# Designing a nanobody against ribonuclease P protein component 1

Target, ribonuclease P protein component 1: MSITPENLVRHELIGLRVEIKKSTNSSQVGLKGVVIDESYKTLKIEVKFGEKTIPKENVIFIFTIPNGTKVQVNGKVLLGRPEDRVKKKLARW

Starting nanobody, numbered sequentially along the chain: QWQLVESGGGLVQAGGSLRLSCTASGFISIPNLMGWYRQTAGNEREWVAFINLYGTASYADSVKGRFTISRDNAKNTVYLQMNSLKPEDTAVYYCAALSRSEGRNMHWGQGTPVTVSS

Computed backbone of the complex, before any changes:
């Protein structure tokens, strides 16, 4: 199943290019990288040098999906264990 | 035990192409993410390209449009097609793999040197 703006929040996020658009922690704004791990409340992002753990709830993310489209996502909608968030997607494969 | 075996590195003239490959073996499950980092002498390792289990690829800005990553899940192998190479691409390229069944850490190959001469 191709990733679309509509199904992104139910798709595996590991491997997607991501940028921080807005954050309650202003030092995080503008960070760019790739998602390398996910927990209930956080995304781990590989930045140019090293990794950063970013809370989902307090952040507006911009993901780049494979066709190059940039999708803005409020991190609150990503809350939850990754297996629970994408579980329905695997069943429809 | 898991292994990452790289090949394809070498010497190439600017404007040329190389194709790197890396085969993963010994992982309990297919790695969720595979990809490439690179490192020049005296600098930190930087990510270059990643591809996940579903074929979604992401690239560093410095290589976007010139490099293409792909994977063959049946062979547990990832490829990096490097086109329009520049001297700035000279580095040791490391295969990397992430599997949640293997401690949720990034695992590294031994590296394959790539030299791009002007």

All structures and binding effects described here were predicted by computation, and none was measured.

## Step 1: Arg104Tyr

Arg104, in the binder's CDR3, formed a salt bridge with target Asp37 and a hydrogen bond to the backbone of target Glu38. Swapping it for tyrosine scored below the starting design, which remained the baseline. The variant could not be placed reliably on the target, possibly because a neutral ring could not replace a positive charge beside these acidic residues.

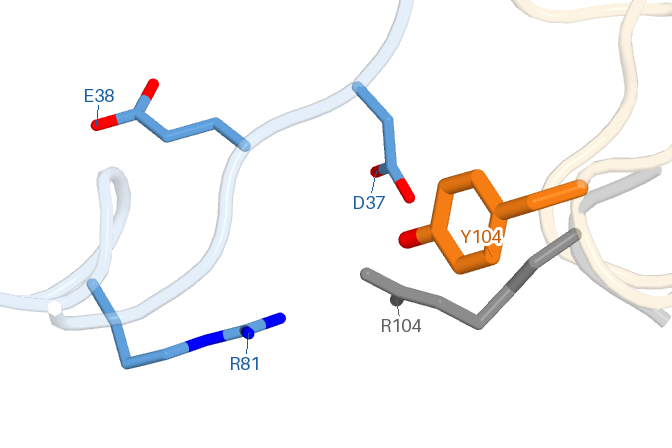
Arg104Tyr beside target Asp37, Glu38 and Arg81, with the old side chain gray, the new one orange and target residues blue. These views use one predicted model apiece and draw its polar contacts as dashes; the text counts only contacts that most of the models share.

## Step 2: Thr56Ile

Thr56 in CDR2 rested against target Leu16 and Pro66. With isoleucine there, the design ranked higher and became the baseline. Ile56 touched the same residues, so its nonpolar side chain may simply have suited these hydrophobic neighbours.

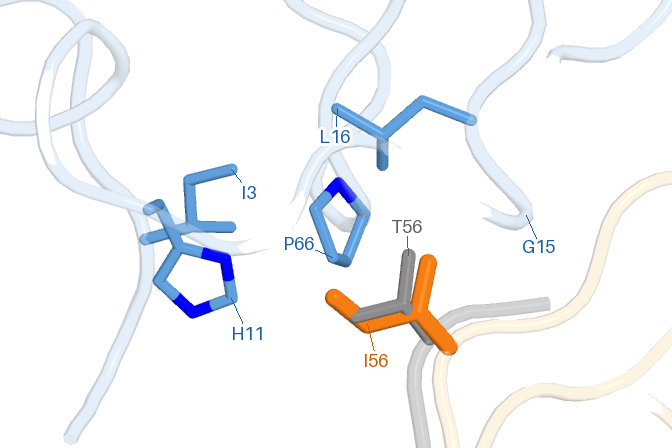
Thr56Ile among target residues including Leu16 and Pro66.

## Step 3: Leu98Lys

In CDR3, Leu98 only grazed target Ile36. Lysine in its place was expected to enhance affinity, and the swap was kept. Lys98 lay against target Ile36 and Asp37 and formed a salt bridge with the latter. Lysine probably suited this mixed surface because it combines a hydrocarbon stem with a positively charged tip.

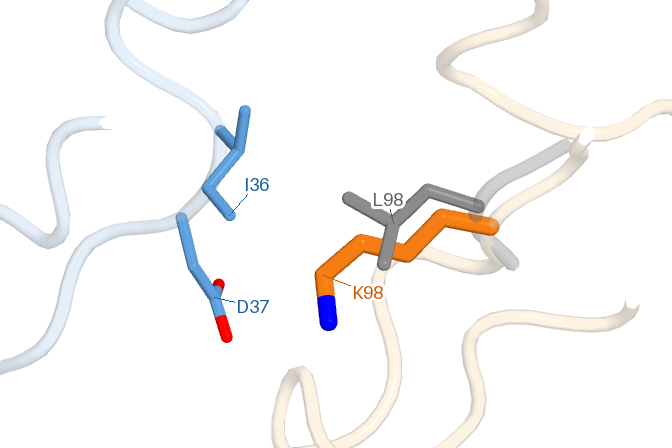
Leu98Lys beside target Ile36 and Asp37.

## Step 4: Phe50Tyr

The ring of CDR2's Phe50 met target Val34 and Ile36. Tyrosine, which adds only a hydroxyl, scored far below the baseline. It kept those contacts and reached target Glu46, but binder Ser58 stopped packing against target Arg17, and binder Asp61 lost its salt bridge to target Lys32. Making room for the hydroxyl may have shifted the neighbouring interface.

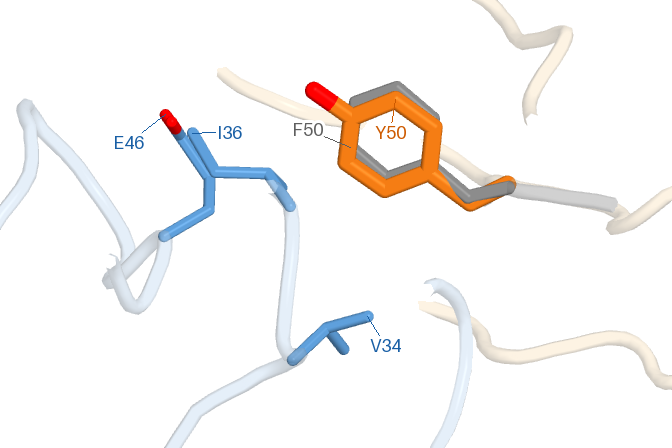
Phe50Tyr with target Val34, Ile36 and Glu46.

## Step 5: Leu33Phe

Leu33 in CDR1 nestled against target Ile14 and Ile36. The phenylalanine variant ranked far lower, and no dependable binding arrangement emerged. Although also hydrophobic, the rigid ring was probably too large or the wrong shape for this site.

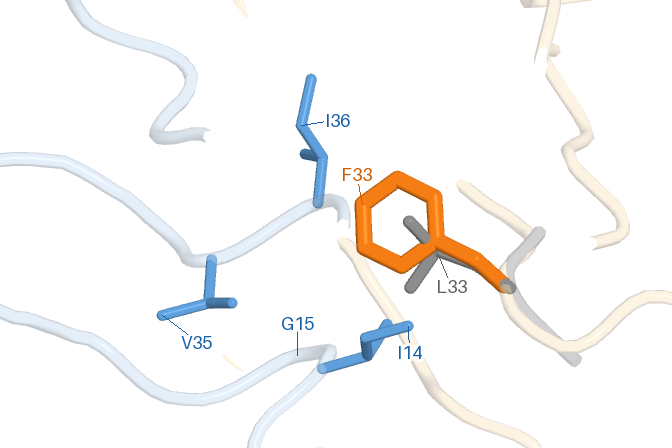
Leu33Phe near target Ile14, Gly15, Val35 and Ile36.

## Step 6: Tyr59Trp

Tyr59 in CDR2 used its backbone to hydrogen-bond with target Arg17. A swap to tryptophan left the ranking about level and was not kept. The hydrogen bond persisted, presumably because it did not depend on the side chain.

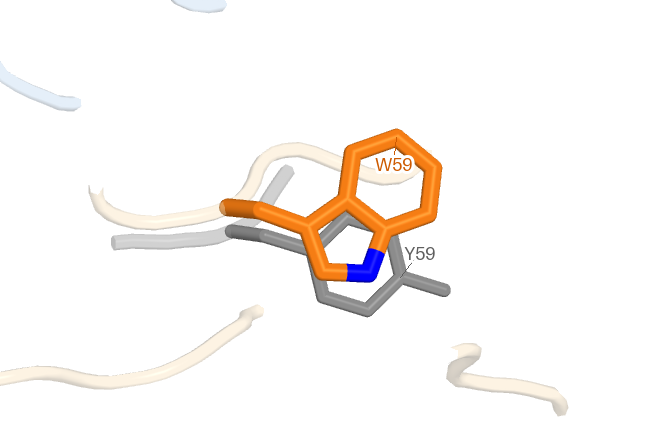
Tyr59Trp, with no target residue near enough to draw.

## Step 7: Tyr59Leu

The same binder tyrosine, with its backbone bond to target Arg17, was next swapped for leucine. Little change in affinity was expected, and tyrosine stayed. The bond again survived, while binder Trp47 gained contact with target Lys48 and binder Phe50 with target Glu46. These extra contacts brought no evident benefit, and position 59 did not appear to need an aromatic ring.

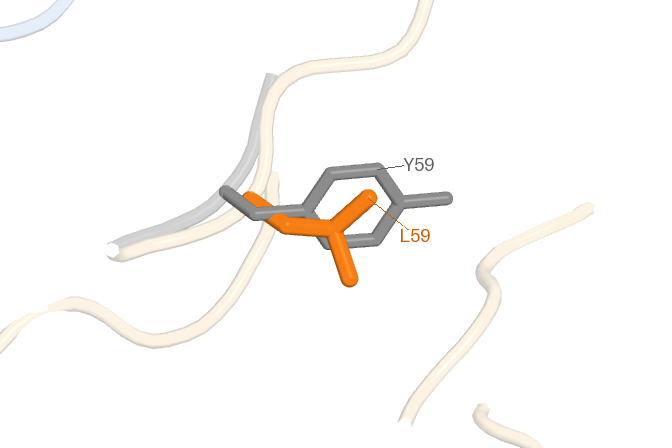
Tyr59Leu, with no target residue within drawing distance.

## Step 8: Asn32Pro

Asn32 in CDR1 made only glancing contact with target Ile14. Proline here scored below the baseline and had no lasting target contact. The extra contacts of step 7 reappeared, but binder Ser58 lost its hydrogen bond to the backbone of target Arg17, and binder Asp61 its salt bridge to target Lys32. Proline's constrained backbone may have altered the loop and thus how the nanobody sat.

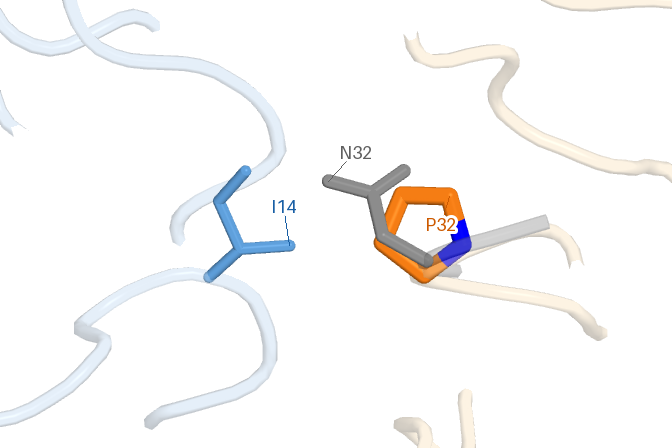
Asn32Pro beside target Ile14.

## Step 9: Leu33Pro

Proline was then placed at binder position 33, where leucine contacted target Ile14 and Ile36. This swap was expected to reduce affinity greatly, and the modelled complex was uncertain. Proline probably lacked leucine's reach and may also have distorted CDR1.

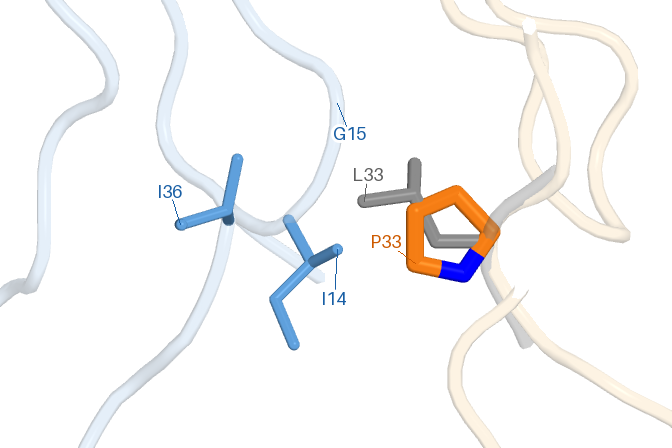
Leu33Pro laid onto the baseline's pose, with target Ile14, Gly15 and Ile36.

## Step 10: Leu33Asp

Aspartate replaced the same binder leucine, the partner of target Ile14 and Ile36. The design scored far below the baseline, again without a trustworthy placement. Burying a charge against hydrocarbon is generally costly. Together, the swaps at position 33 suggested a need for both leucine's shape and its nonpolar character.

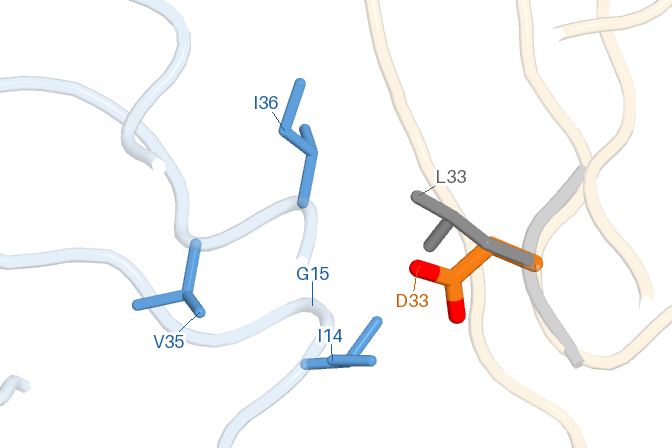
Leu33Asp laid onto the baseline's pose, with target Ile14, Gly15, Val35 and Ile36.

## Step 11: Ser58Ile

Ser58 in CDR2 hydrogen-bonded to the backbone of target Gly15 and Arg17 and also leaned against Arg17. Isoleucine ranked far lower, leaving the binding geometry unresolved. The likely cause was the loss of the hydroxyl, the added bulk close to the target's main chain, or both.

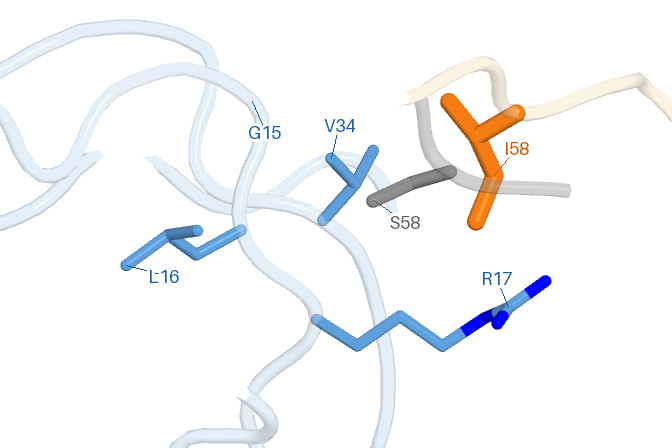
Ser58Ile with target Gly15, Leu16, Arg17 and Val34.

## Step 12: Ile56Thr

Binder Ile56, which touched target Leu16 and Pro66, was returned to threonine. The two designs scored about equally, so isoleucine remained. Thr56 only brushed target Ile3, Gly15, Leu16 and Pro66. The contacts did not explain why undoing step 2 cost so little, and isoleucine's advantage therefore looked less certain.

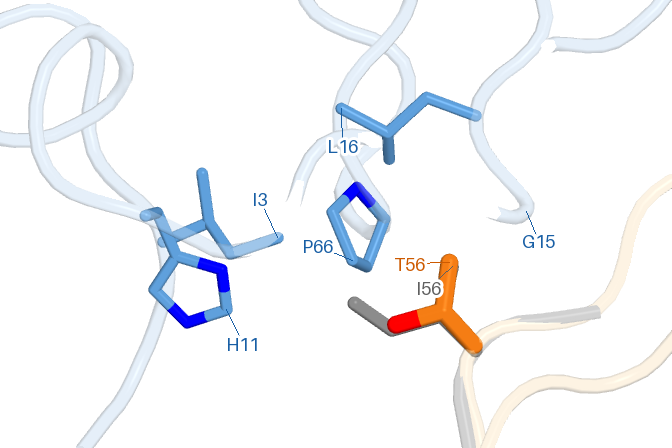
Ile56Thr among target Ile3, His11, Gly15, Leu16 and Pro66.

## Step 13: Ser58Met

Methionine was tried in place of binder Ser58, which bonded to the backbone of target Gly15 and Arg17. A large reduction in affinity was expected, and no reliable complex was found. Since a flexible side chain fared like branched isoleucine, the site probably required serine's small size, its hydroxyl, or both.

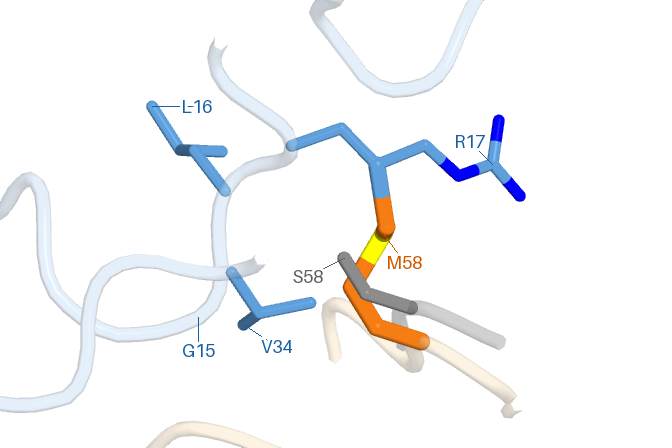
Ser58Met with target Gly15, Leu16, Arg17 and Val34.

## Step 14: Arg100Lys

In the baseline, Arg100 of CDR3 formed a salt bridge with target Glu12. The lysine variant ranked about the same and was not adopted. Lys100 kept the charge but had no persistent target contact, suggesting that this bridge contributed little.

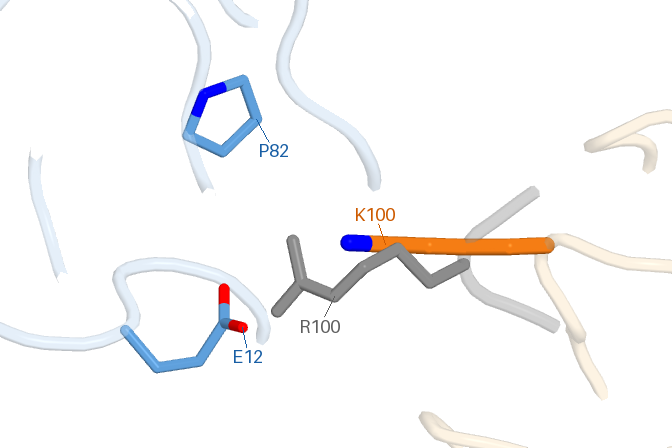
Arg100Lys near target Glu12 and Pro82.

## Step 15: Asn32Ile

Binder Asn32, lightly touching target Ile14, was swapped for isoleucine. This design scored above the baseline and replaced it. Ile32 settled against target Glu12 and Ile14. It probably extended the hydrophobic contact of neighbouring binder Leu33 without the backbone constraint of proline.

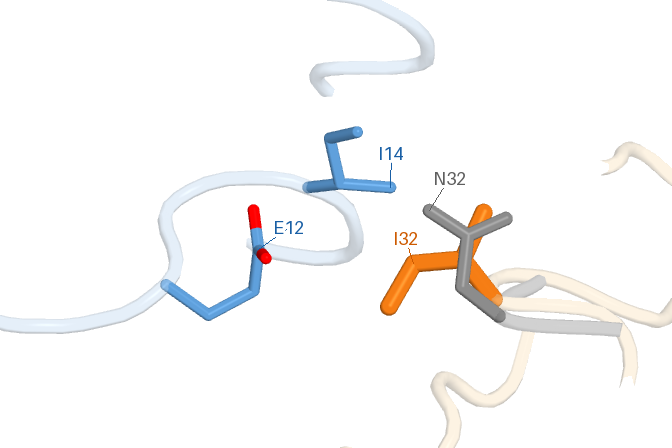
Asn32Ile beside target Glu12 and Ile14.

## Step 16: Asn105Asp

Asn105 in CDR3 had no consistent contact with the target. Aspartate was expected to leave affinity roughly unchanged, and asparagine stayed. Asp105 found no steady partner either, so its charge probably lay too far from the target to matter.

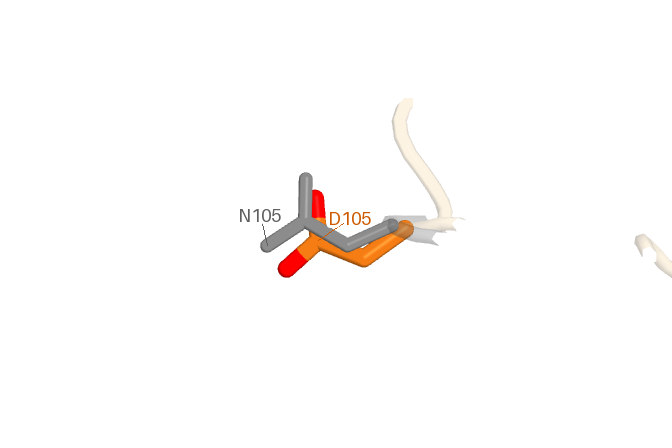
Asn105Asp, with no target residue close enough to show.

## Step 17: Glu102Tyr

Glu102 in CDR3 lay against target Ser39. With tyrosine, the design ranked higher and became the baseline. Tyr102 hydrogen-bonded to target Glu12 and contacted target Glu12, Ile14, Glu38, Pro82 and Glu83, while binder Arg100 lost its bridge to Glu12. The broad ring, the hydrogen bond and the removal of a negative charge near acidic residues may all have helped.

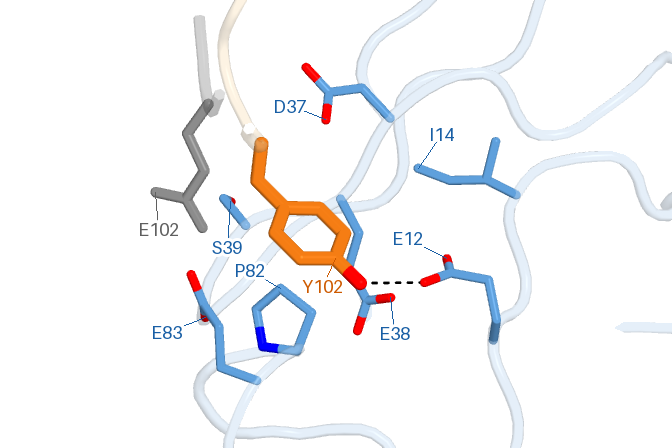
Glu102Tyr among target residues including Glu12, Ile14, Glu38, Ser39, Pro82 and Glu83.

## Step 18: Ile56Val

Binder Ile56, still against target Leu16 and Pro66, was shortened to valine. The variant scored on a par with the baseline and was not carried forward. Val56 touched only Pro66, so the contact with Leu16 appeared dispensable.

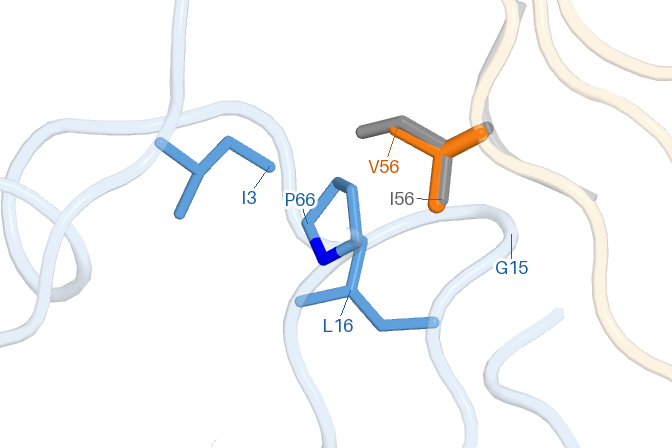
Ile56Val near target Ile3, Gly15, Leu16 and Pro66.

## Step 19: Phe50Pro

Binder Phe50, now resting on target Val34, was swapped for proline. The design ranked far lower. Pro50 still touched Val34, but binder Tyr37 lost its hydrogen bond to target Glu46, binder Trp47 its contact with target Arg17, and binder Asp61 its bridge to target Lys32. As in step 4, phenylalanine's exact shape seemed to support the surrounding interface.

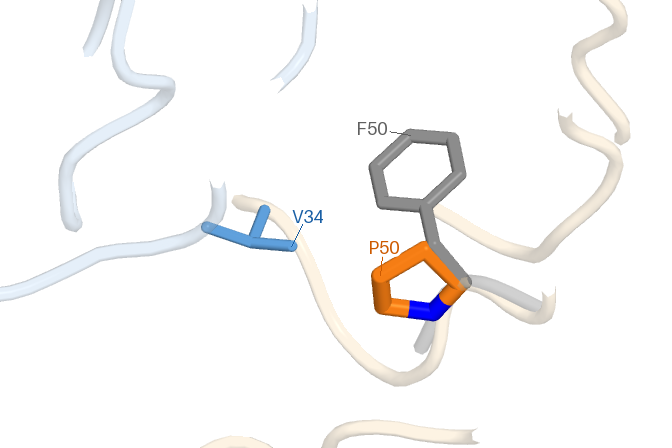
Phe50Pro beside target Val34.

## The resulting design

The best design came from step 17 and carried Asn32Ile, Thr56Ile, Leu98Lys and Glu102Tyr. It ranked far higher than the start, and its interface was predicted with moderate confidence.

Final nanobody: QWQLVESGGGLVQAGGSLRLSCTASGFISIPILMGWYRQTAGNEREWVAFINLYGIASYADSVKGRFTISRDNAKNTVYLQMNSLKPEDTAVYYCAAKSRSYGRNMHWGQGTPVTVSS

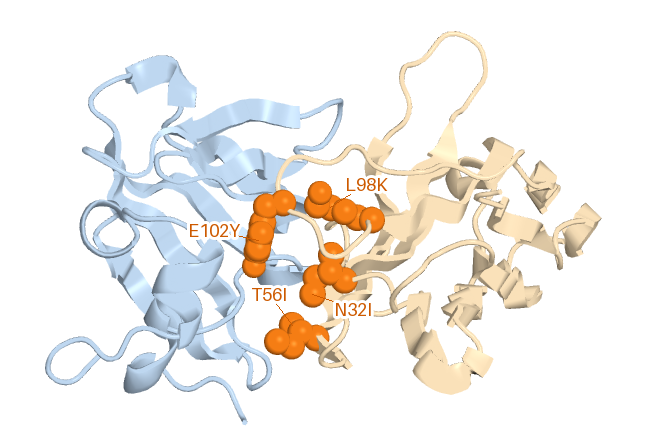
The final complex, with the target pale blue, the binder pale orange and side chains that differ from the start as orange spheres.

## What the predictions favoured

Against the target's hydrophobic Ile14, Val34 and Ile36, the predictions favoured closely fitting nonpolar binder residues: isoleucine at 32, leucine at 33 and phenylalanine at 50. At 58 they favoured serine, small and able to hydrogen-bond to the target backbone. The binder's framework residues Tyr37, Trp47 and Asp61 also contacted the target. They were never swapped, but Asp61's bridge to target Lys32 was missing from several lower-ranked designs.

Near the target's acidic Glu12, Asp37 and Glu38, the preferred CDR3 had lysine at 98 and tyrosine instead of glutamate at 102. Arginine was preferred to tyrosine at 104 in the starting design, although it was not among the final contacts. Binder positions 59, 100 and 105 tolerated the swaps tried, and 56 showed only an inconsistent preference for isoleucine.

The predictions argued against proline at binder positions 32, 33 and 50, an aromatic ring or negative charge at 33, an added hydroxyl at 50, and larger nonpolar side chains at 58.